The target is a bacterial acylphosphatase.

Target sequence: MPSDCKGCMAMIRKHIYYKGRVQGVGFRYTALRTARNFEVAGYVQNQMDGSVELVVEGESPQVEEFLADLAGAMGRYIRQVQEGEEPYTGEFIGFDVK

Starting minibinder sequence: QNRLTDEEVDGFAAMVLREVESGLTEEEEDFLFSEFEDFVERIDPRQAAAHVRELRRRISRRGRRLLRRMERHARRHLGEEFERYLNQ

Predicted structure:
């Protein structure tokens, strides 16, 4: 049972913008599929400026591993990552493409 | 700069083929199709026809519905030039 995470007491929220050749290459779908391997919730959305916005919440190890896997899968398209942390809200049920 | 390279177009096709073979739920197919809608905005009719031809050649029965949706969308958005390239 993954609910037995040691050291994953904190629920965190990351708000990330990926910059580069990130739109139209399957980024959002890949984020969705990757998210299903972890206990995370949030969304991914294309921005008008060409970047991809990702907001993700969950226990810290789950969020970190999700982001690492996504970066591994899509890293060749990413030129810059603008990452921020925000207070956890719990507002999301699952992980959606917007 | 919106236009994808031919390599990126090939990469999208490879992703579609891989995901179809892994098995798609209806929800997953809808999300993948929404990615295709975005993809179409970033390619020209020649690239779209090459993409569809690649999928026609390689996609399994599991992906026939998705391919028909993609062809219909590309035809609607890119028009007669897409059809001409597709039929060559």
């Amino acid at each position: 049972m993954p609910s037995d995470c040691k050291g994953c007491m904190a629920m965190i929220r990351k708000h990330i913008y990926y910059k580069g050749r990130v739109q139209g290459v399957g980024f959002r779908y890949t984020a969705l599929r990757t998210a299903r391997n972890f206990e995370v919730a949030g969304y991914v959305q294309n921005q008008m400026d060409g970047s991809v916005e990702l907001v993700v919440e969950g226990e810290s190890p789950q969020v970190e591993e999700f982001l690492a896997d996504l970066a591994g899968a899509m890293g060749r398209y990413i030129r810059q990552v603008q990452e921020g942390e925000e207070p956890y809200t719990g507002e999301f049920i699952g992980f959606d493409v917007k | 700069q919106n236009r994808l390279t031919d390599e990126e177009v090939d990469g999208f096709a490879a992703m579609v083929l891989r995901e179809v073979e892994s098995g798609l739920t209806e929800e997953e197919e809808d999300f993948l199709f929404s990615e295709f809608e975005d993809f179409v905005e970033r390619i020209d009719p020649r690239q779209a026809a090459a993409h569809v031809r690649e999928l026609r050649r390689r996609i399994s029965r599991r992906g026939r519905r998705l391919l028909r949706r993609m062809e219909r969308h590309a035809r609607r958005h890119l028009g007669e030039e897409f059809e001409r390239y597709l039929n060559q």

All structures and binding effects described here are computed predictions that would need to be confirmed by experiment.

## Step 1: M15S

M15S, in the binder's first helix, gives a large predicted loss against the starting design. M15 rests against target G26, whereas the serine variant cannot be placed on the target with confidence. Glycine leaves the backbone exposed, and a long, nonpolar methionine can probably cover this surface in a way that a short, polar serine cannot. The starting design remains the current lead.

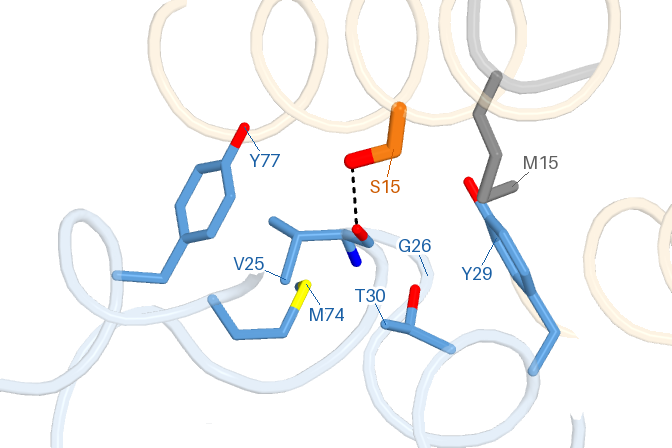
M15S near target V25, G26, Y29 and Y77, with the old side chain in gray, the new one in orange and target residues in blue. Each close-up shows one of several predicted models, with close polar atoms joined by dashes; the text counts only contacts that most of the models share.

## Step 2: E8D

With E8D in helix 1, the variant far outperforms the current lead in silico. E8 lies against target R21 and Y77 and forms a salt bridge with R21. Aspartate, one methylene shorter, gives up the packing but keeps the bridge.

Elsewhere, binder F12 and F39 now meet target G24, and binder E35 gains a hydrogen bond to the backbone of target G26, although the backbone of binder R3 loses its bond to target R21. The shorter acid may let both helices settle closer to the target's glycine-containing loop. E8D is carried forward.

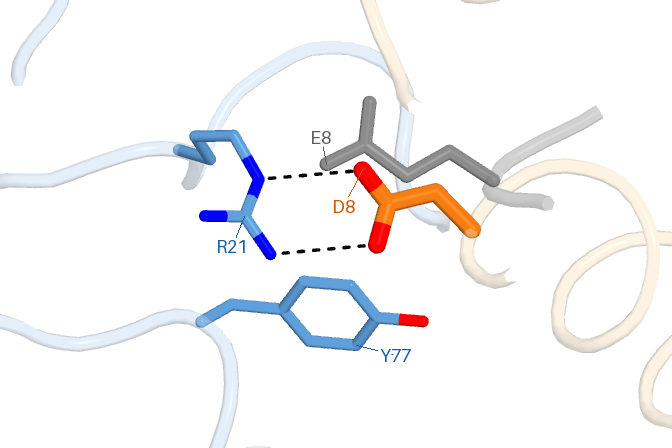
E8D beside target R21 and Y77.

## Step 3: L4W

The L4W variant, altered in the binder's N-terminal loop, is expected to be a much weaker binder. L4 makes a nonpolar contact with target V25, and with tryptophan there is no reliable model of the complex. Both side chains are hydrophobic, so the size or shape of the indole is the likely difficulty. L4 stays.

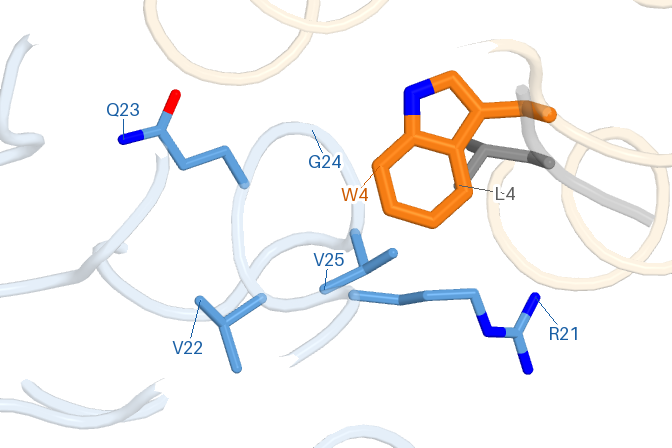
L4W alongside target residues R21 to V25.

## Step 4: E19W

A large predicted loss follows from E19W in helix 1. E19 lies against target Y29, hydrogen-bonds to it and pairs with the positive charge of target R33. Tryptophan adds bulk and cannot form that salt bridge, which may explain why the variant's binding position is left uncertain. The current lead keeps E19.

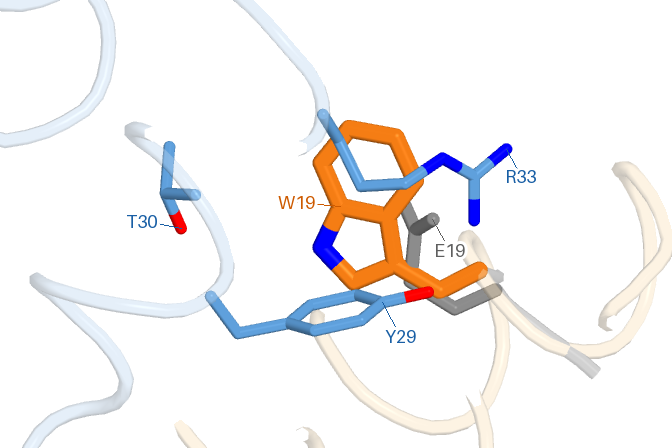
E19W with target Y29, T30 and R33.

## Step 5: E81D

E81D, in helix 5, leaves predicted binding essentially unchanged. Neither acid makes a lasting contact with the target. The same shortening that matters at binder position 8 thus has little effect away from the interface, and it is not adopted.

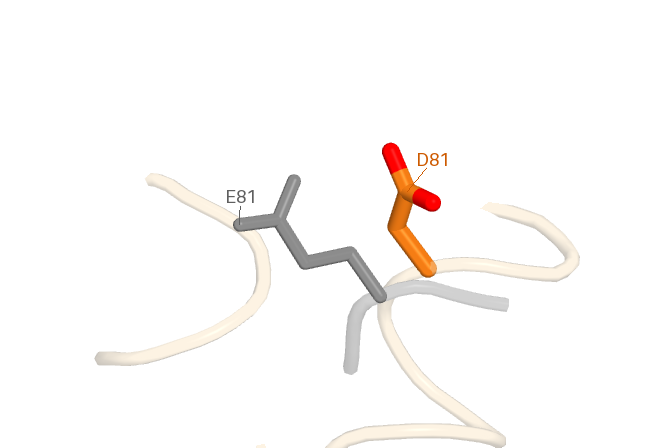
E81D, with no target residue close enough to be drawn.

## Step 6: N2E+E35D

N2E+E35D, which changes the N-terminal loop and helix 2, outperforms the current lead in silico. N2 has no steady partner, while E2 reaches target R21. D35 makes a smaller footprint than E35, but retains the packing against target G26, the salt bridge to target R28 and the hydrogen bond to the backbone of target Y29.

Binder S34 also begins to hydrogen-bond with target R28, and binder E27 pairs with target R36, suggesting a better fit along helix 2. Neither substitution is tested alone, so the credit cannot be divided. Both join E8D in the current lead.

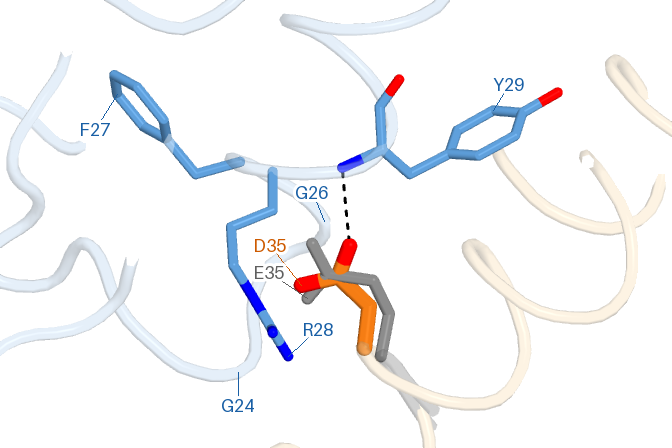
E35D among target G24, G26, F27, R28 and Y29.

## Step 7: D35T

D35T in helix 2 underperforms by a wide margin in silico. Threonine only grazes target G26 and Y29, losing aspartate's salt bridge to target R28 and its backbone hydrogen bond. Several other contacts disappear, and new salt bridges from binder E7 and D8 to target R76 do not compensate. The site appears to need a carboxylate, which can both pair with arginine and accept bonds from backbone NH groups. D35 is retained.

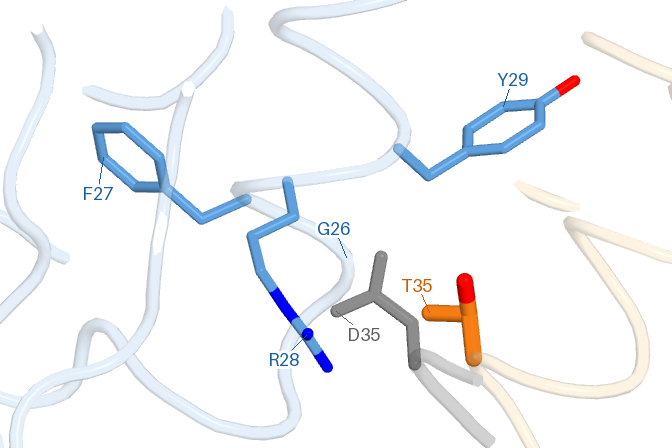
D35T next to target residues G26 to Y29.

## Step 8: L4E+L32W

Combining a change in the N-terminal loop with one in helix 2, L4E+L32W produces a large predicted loss. Binder L4 touches target R21 and V25, and binder L32 sits against target Y29. The variant has no dependable bound arrangement. Charge beside a valine, excess bulk beside the tyrosine, or both could be responsible, and neither substitution is kept.

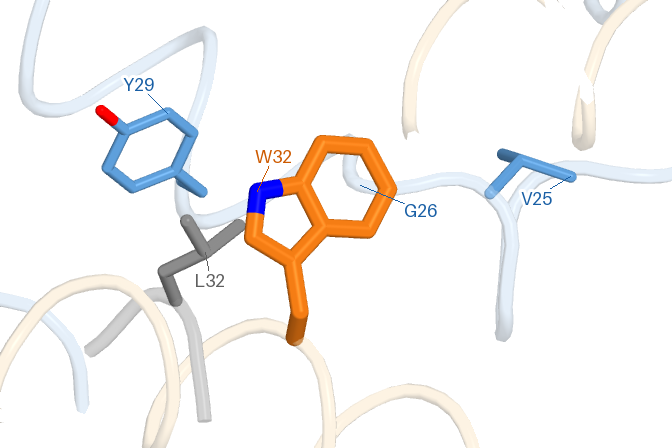
Binder L32W near target V25, G26 and Y29.

## Step 9: L32K

L32K alone, in helix 2, is expected to make a far weaker binder. Once lysine replaces the leucine that contacts target Y29, the complex can no longer be modelled confidently. Lysine has a hydrocarbon stem, but its charged tip is costly to bury and may be repelled by nearby target arginines. Binder L32 stays.

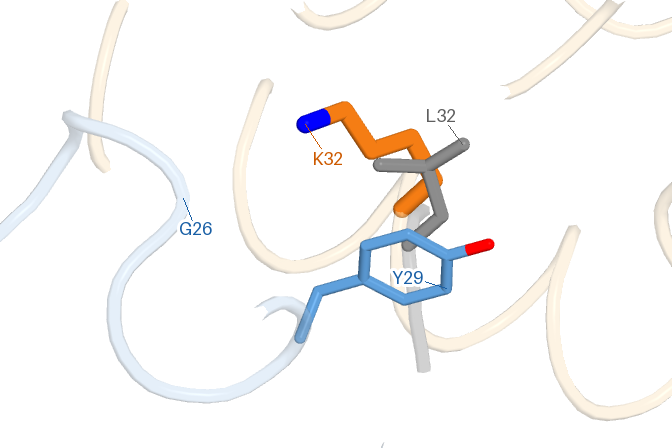
Binder L32K beside target G26 and Y29.

## Step 10: E19V

In helix 1, E19V brings a large predicted loss. Valine still touches target Y29, but forms neither the hydrogen bond to it nor the salt bridge to target R33. Binder M15 and L24 also lose their packing, and binder E27 its salt bridge. Since a small and a large hydrophobic replacement both fare poorly, glutamate's polar interactions are probably what matters here. E19 is retained.

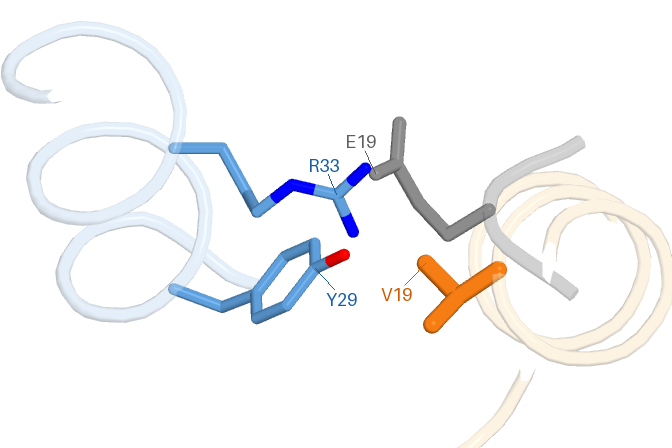
E19V with target Y29 and R33.

## Step 11: M15H+F39H

M15H+F39H, spanning helices 1 and 2, greatly underperforms the current lead in silico. H15 contacts target Y29 in place of G26. H39 preserves phenylalanine's contact with target G24 and adds a hydrogen bond to its backbone, but binder F12 loses touch with that glycine. The target loop may prefer nonpolar cover, consistent with M15S, although the effects of the histidines cannot be separated. The pair is set aside.

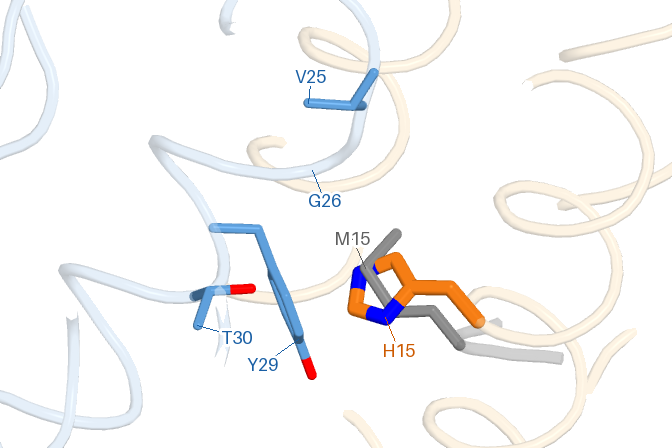
M15H near target V25, G26, Y29 and T30.

## Step 12: F12N

The helix 1 variant F12N is expected to be a weaker binder. The phenyl ring covers target G24 and V25, whereas asparagine offers a hydrogen bond to the G24 backbone. Binder D35 also shifts its contacts toward target G24 and G26, losing its bonds to target R28 and Y29. The new interactions seem a poor exchange for the old, so F12 stays.

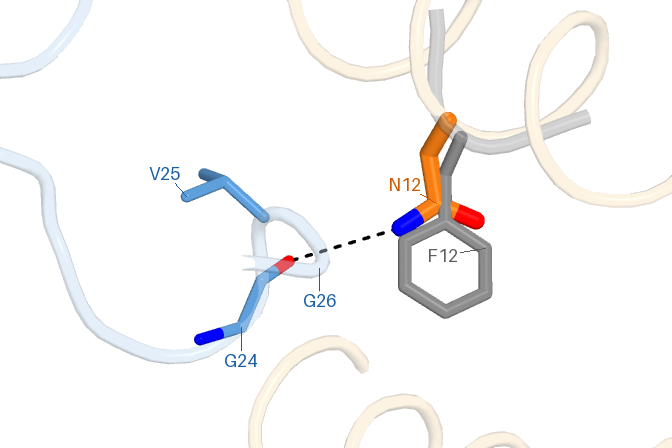
F12N alongside target G24, V25 and G26.

## Step 13: F31V

F31V, in helix 2, yields a predicted gain. Phenylalanine contacts target L32 and V97, while the smaller valine keeps these partners and also meets target R28 and Y29. On helix 1, binder E7 and D8 gain salt bridges to target R76. A plausible reading is that the large ring holds the surfaces apart and valine lets them close. F31V joins N2E+E8D+E35D in the current lead.

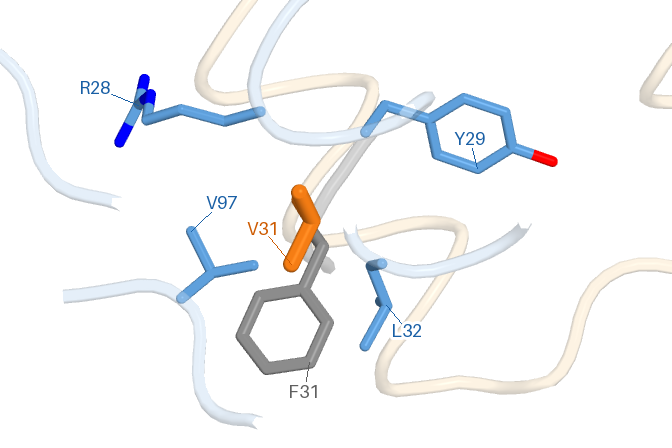
F31V among target R28, Y29, L32 and V97.

## Step 14: D8F+D35L

The predicted loss is large for D8F+D35L, in helices 1 and 2. In the current lead, D8 pairs with target R21 and R76, and D35 with target R28. Hydrophobic replacements cannot make these salt bridges, which probably explains why no convincing complex emerges. The share due to each is unknown, and both aspartates remain.

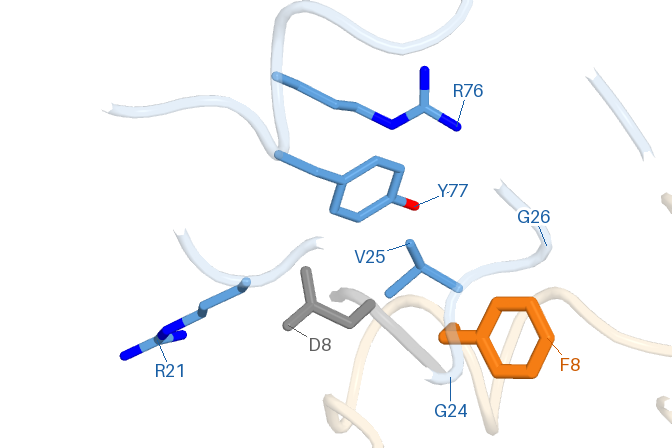
D8F near target R21, V25, R76 and Y77.

## Step 15: E7Q+D35K

E7Q+D35K, also in helices 1 and 2, underperforms severely in silico. Glutamine removes the charge that pairs with target R76, and lysine puts a positive charge where aspartate meets target R28. The variant's placement is too uncertain to assign new contacts. Repulsion at position 35 would agree with the preference for an acid suggested by D35T, though E7Q may contribute. Neither is adopted.

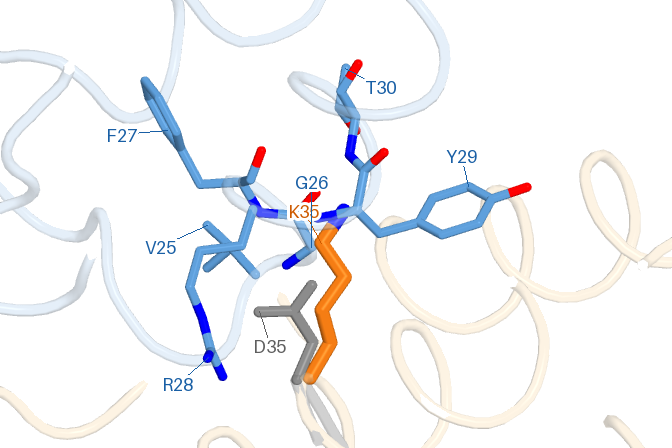
D35K, with the variant laid onto the earlier design's pose, beside target residues V25 to T30.

## Step 16: E27N

E27N, in helix 2, performs about as well as the current lead in silico. The salt bridge to target R36 is lost, and asparagine merely brushes target L32. That bridge appears dispensable, perhaps because binder E28 also pairs with target R36. The current lead is unchanged.

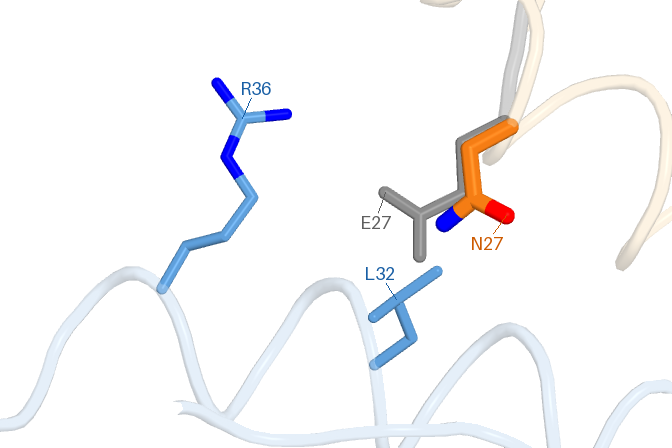
E27N with target L32 and R36.

## Step 17: G11N+H51F

No clear predicted gain or loss comes from G11N+H51F, in helices 1 and 3. Binder position 11 only skims target R76 and Y77 with either residue, and position 51 makes no sustained contact. Binder F12 gains contact with target G26, while binder E7 and D8 lose their salt bridges to target R76, suggesting that those bridges are not essential. The pair is not carried forward.

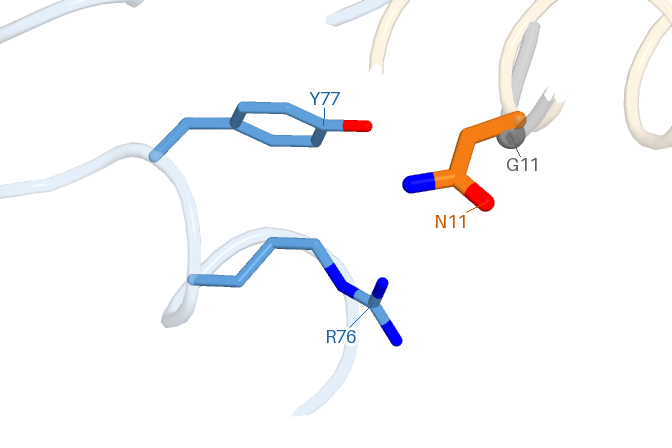
G11N beside target R76 and Y77.

## Step 18: V31L+D38Q

With V31L+D38Q, both in helix 2, the design is expected to be a weaker binder. Leucine touches the same target residues as valine. Glutamine, however, loses aspartate's salt bridge to target R28 and hydrogen bond to target N46, leaving only glancing contacts. Binder D35 gains bonds to the target backbone, while binder S22 and E28 lose some contact with target R33. The missing acid is a plausible cause, but leucine's extra bulk cannot be excluded. V31 and D38 stay.

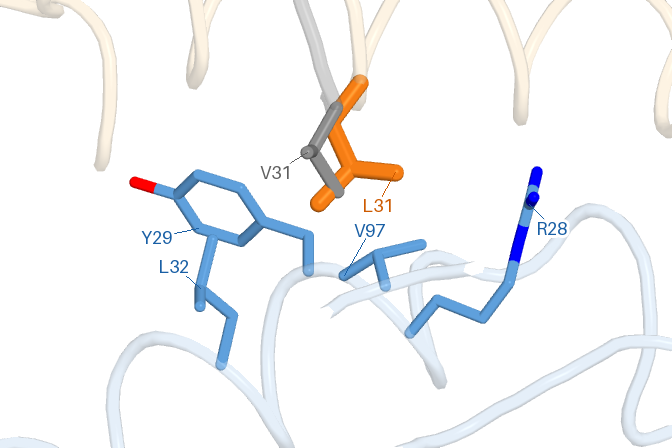
V31L among target R28, Y29, L32 and V97.

## Step 19: E2Y

E2Y, in the N-terminal loop, roughly matches the current lead in silico. Both residues lie against target R21. Tyrosine trades the salt bridge with target R79 for hydrogen bonds to the backbone of target V22 and Q23, apparently an even exchange. E2 is retained.

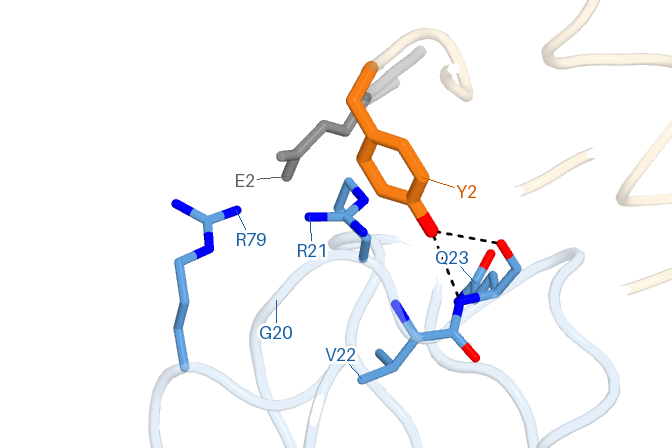
E2Y near target R21, V22, Q23 and R79.

## What the predictions favor

The best design in the series carries N2E+E8D+F31V+E35D. It far outperforms the starting design in silico, and its interface is modelled with confidence.

Final sequence: QERLTDEDVDGFAAMVLREVESGLTEEEEDVLFSDFEDFVERIDPRQAAAHVRELRRRISRRGRRLLRRMERHARRHLGEEFERYLNQ

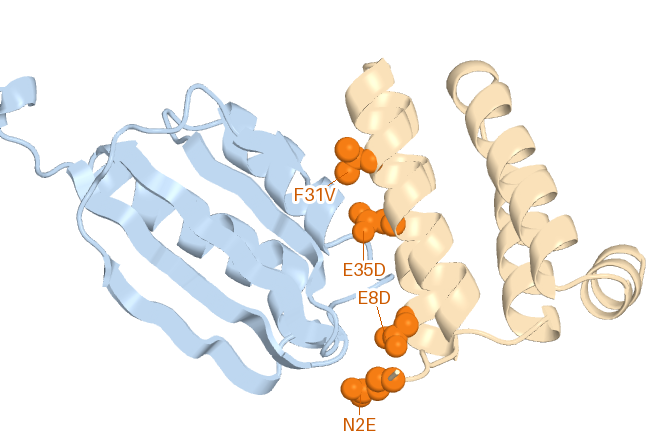
The whole final complex, with the target in pale blue, the binder in pale orange and side chains that differ from the start as orange spheres.

The predictions favor a binder that covers the target's G24 to G26 loop and Y29 with nonpolar side chains and meets the surrounding arginines with acids. The nonpolar cover comes from binder L4, F12, M15, L32 and F39, although F39 is never varied alone. At binder position 31, facing target L32 and V97, compact valine is preferred to phenylalanine.

The best-supported acids are at binder positions 8, 19 and 35. Aspartate is favored over glutamate at 8, opposite target R21. Glutamate at 19 serves both target Y29 and R33, and a carboxylate at 35 engages target R28 and the adjoining backbone. Binder D38 probably helps as well, though the evidence comes from a paired substitution. Binder positions 2, 11, 27, 51 and 81 tolerate the changes tried.

The predictions argue against removing or reversing the central negative charges, placing polar or charged residues in the nonpolar cover, and crowding a leucine site with tryptophan. An added hydrogen bond or peripheral salt bridge is not expected to make up for such losses.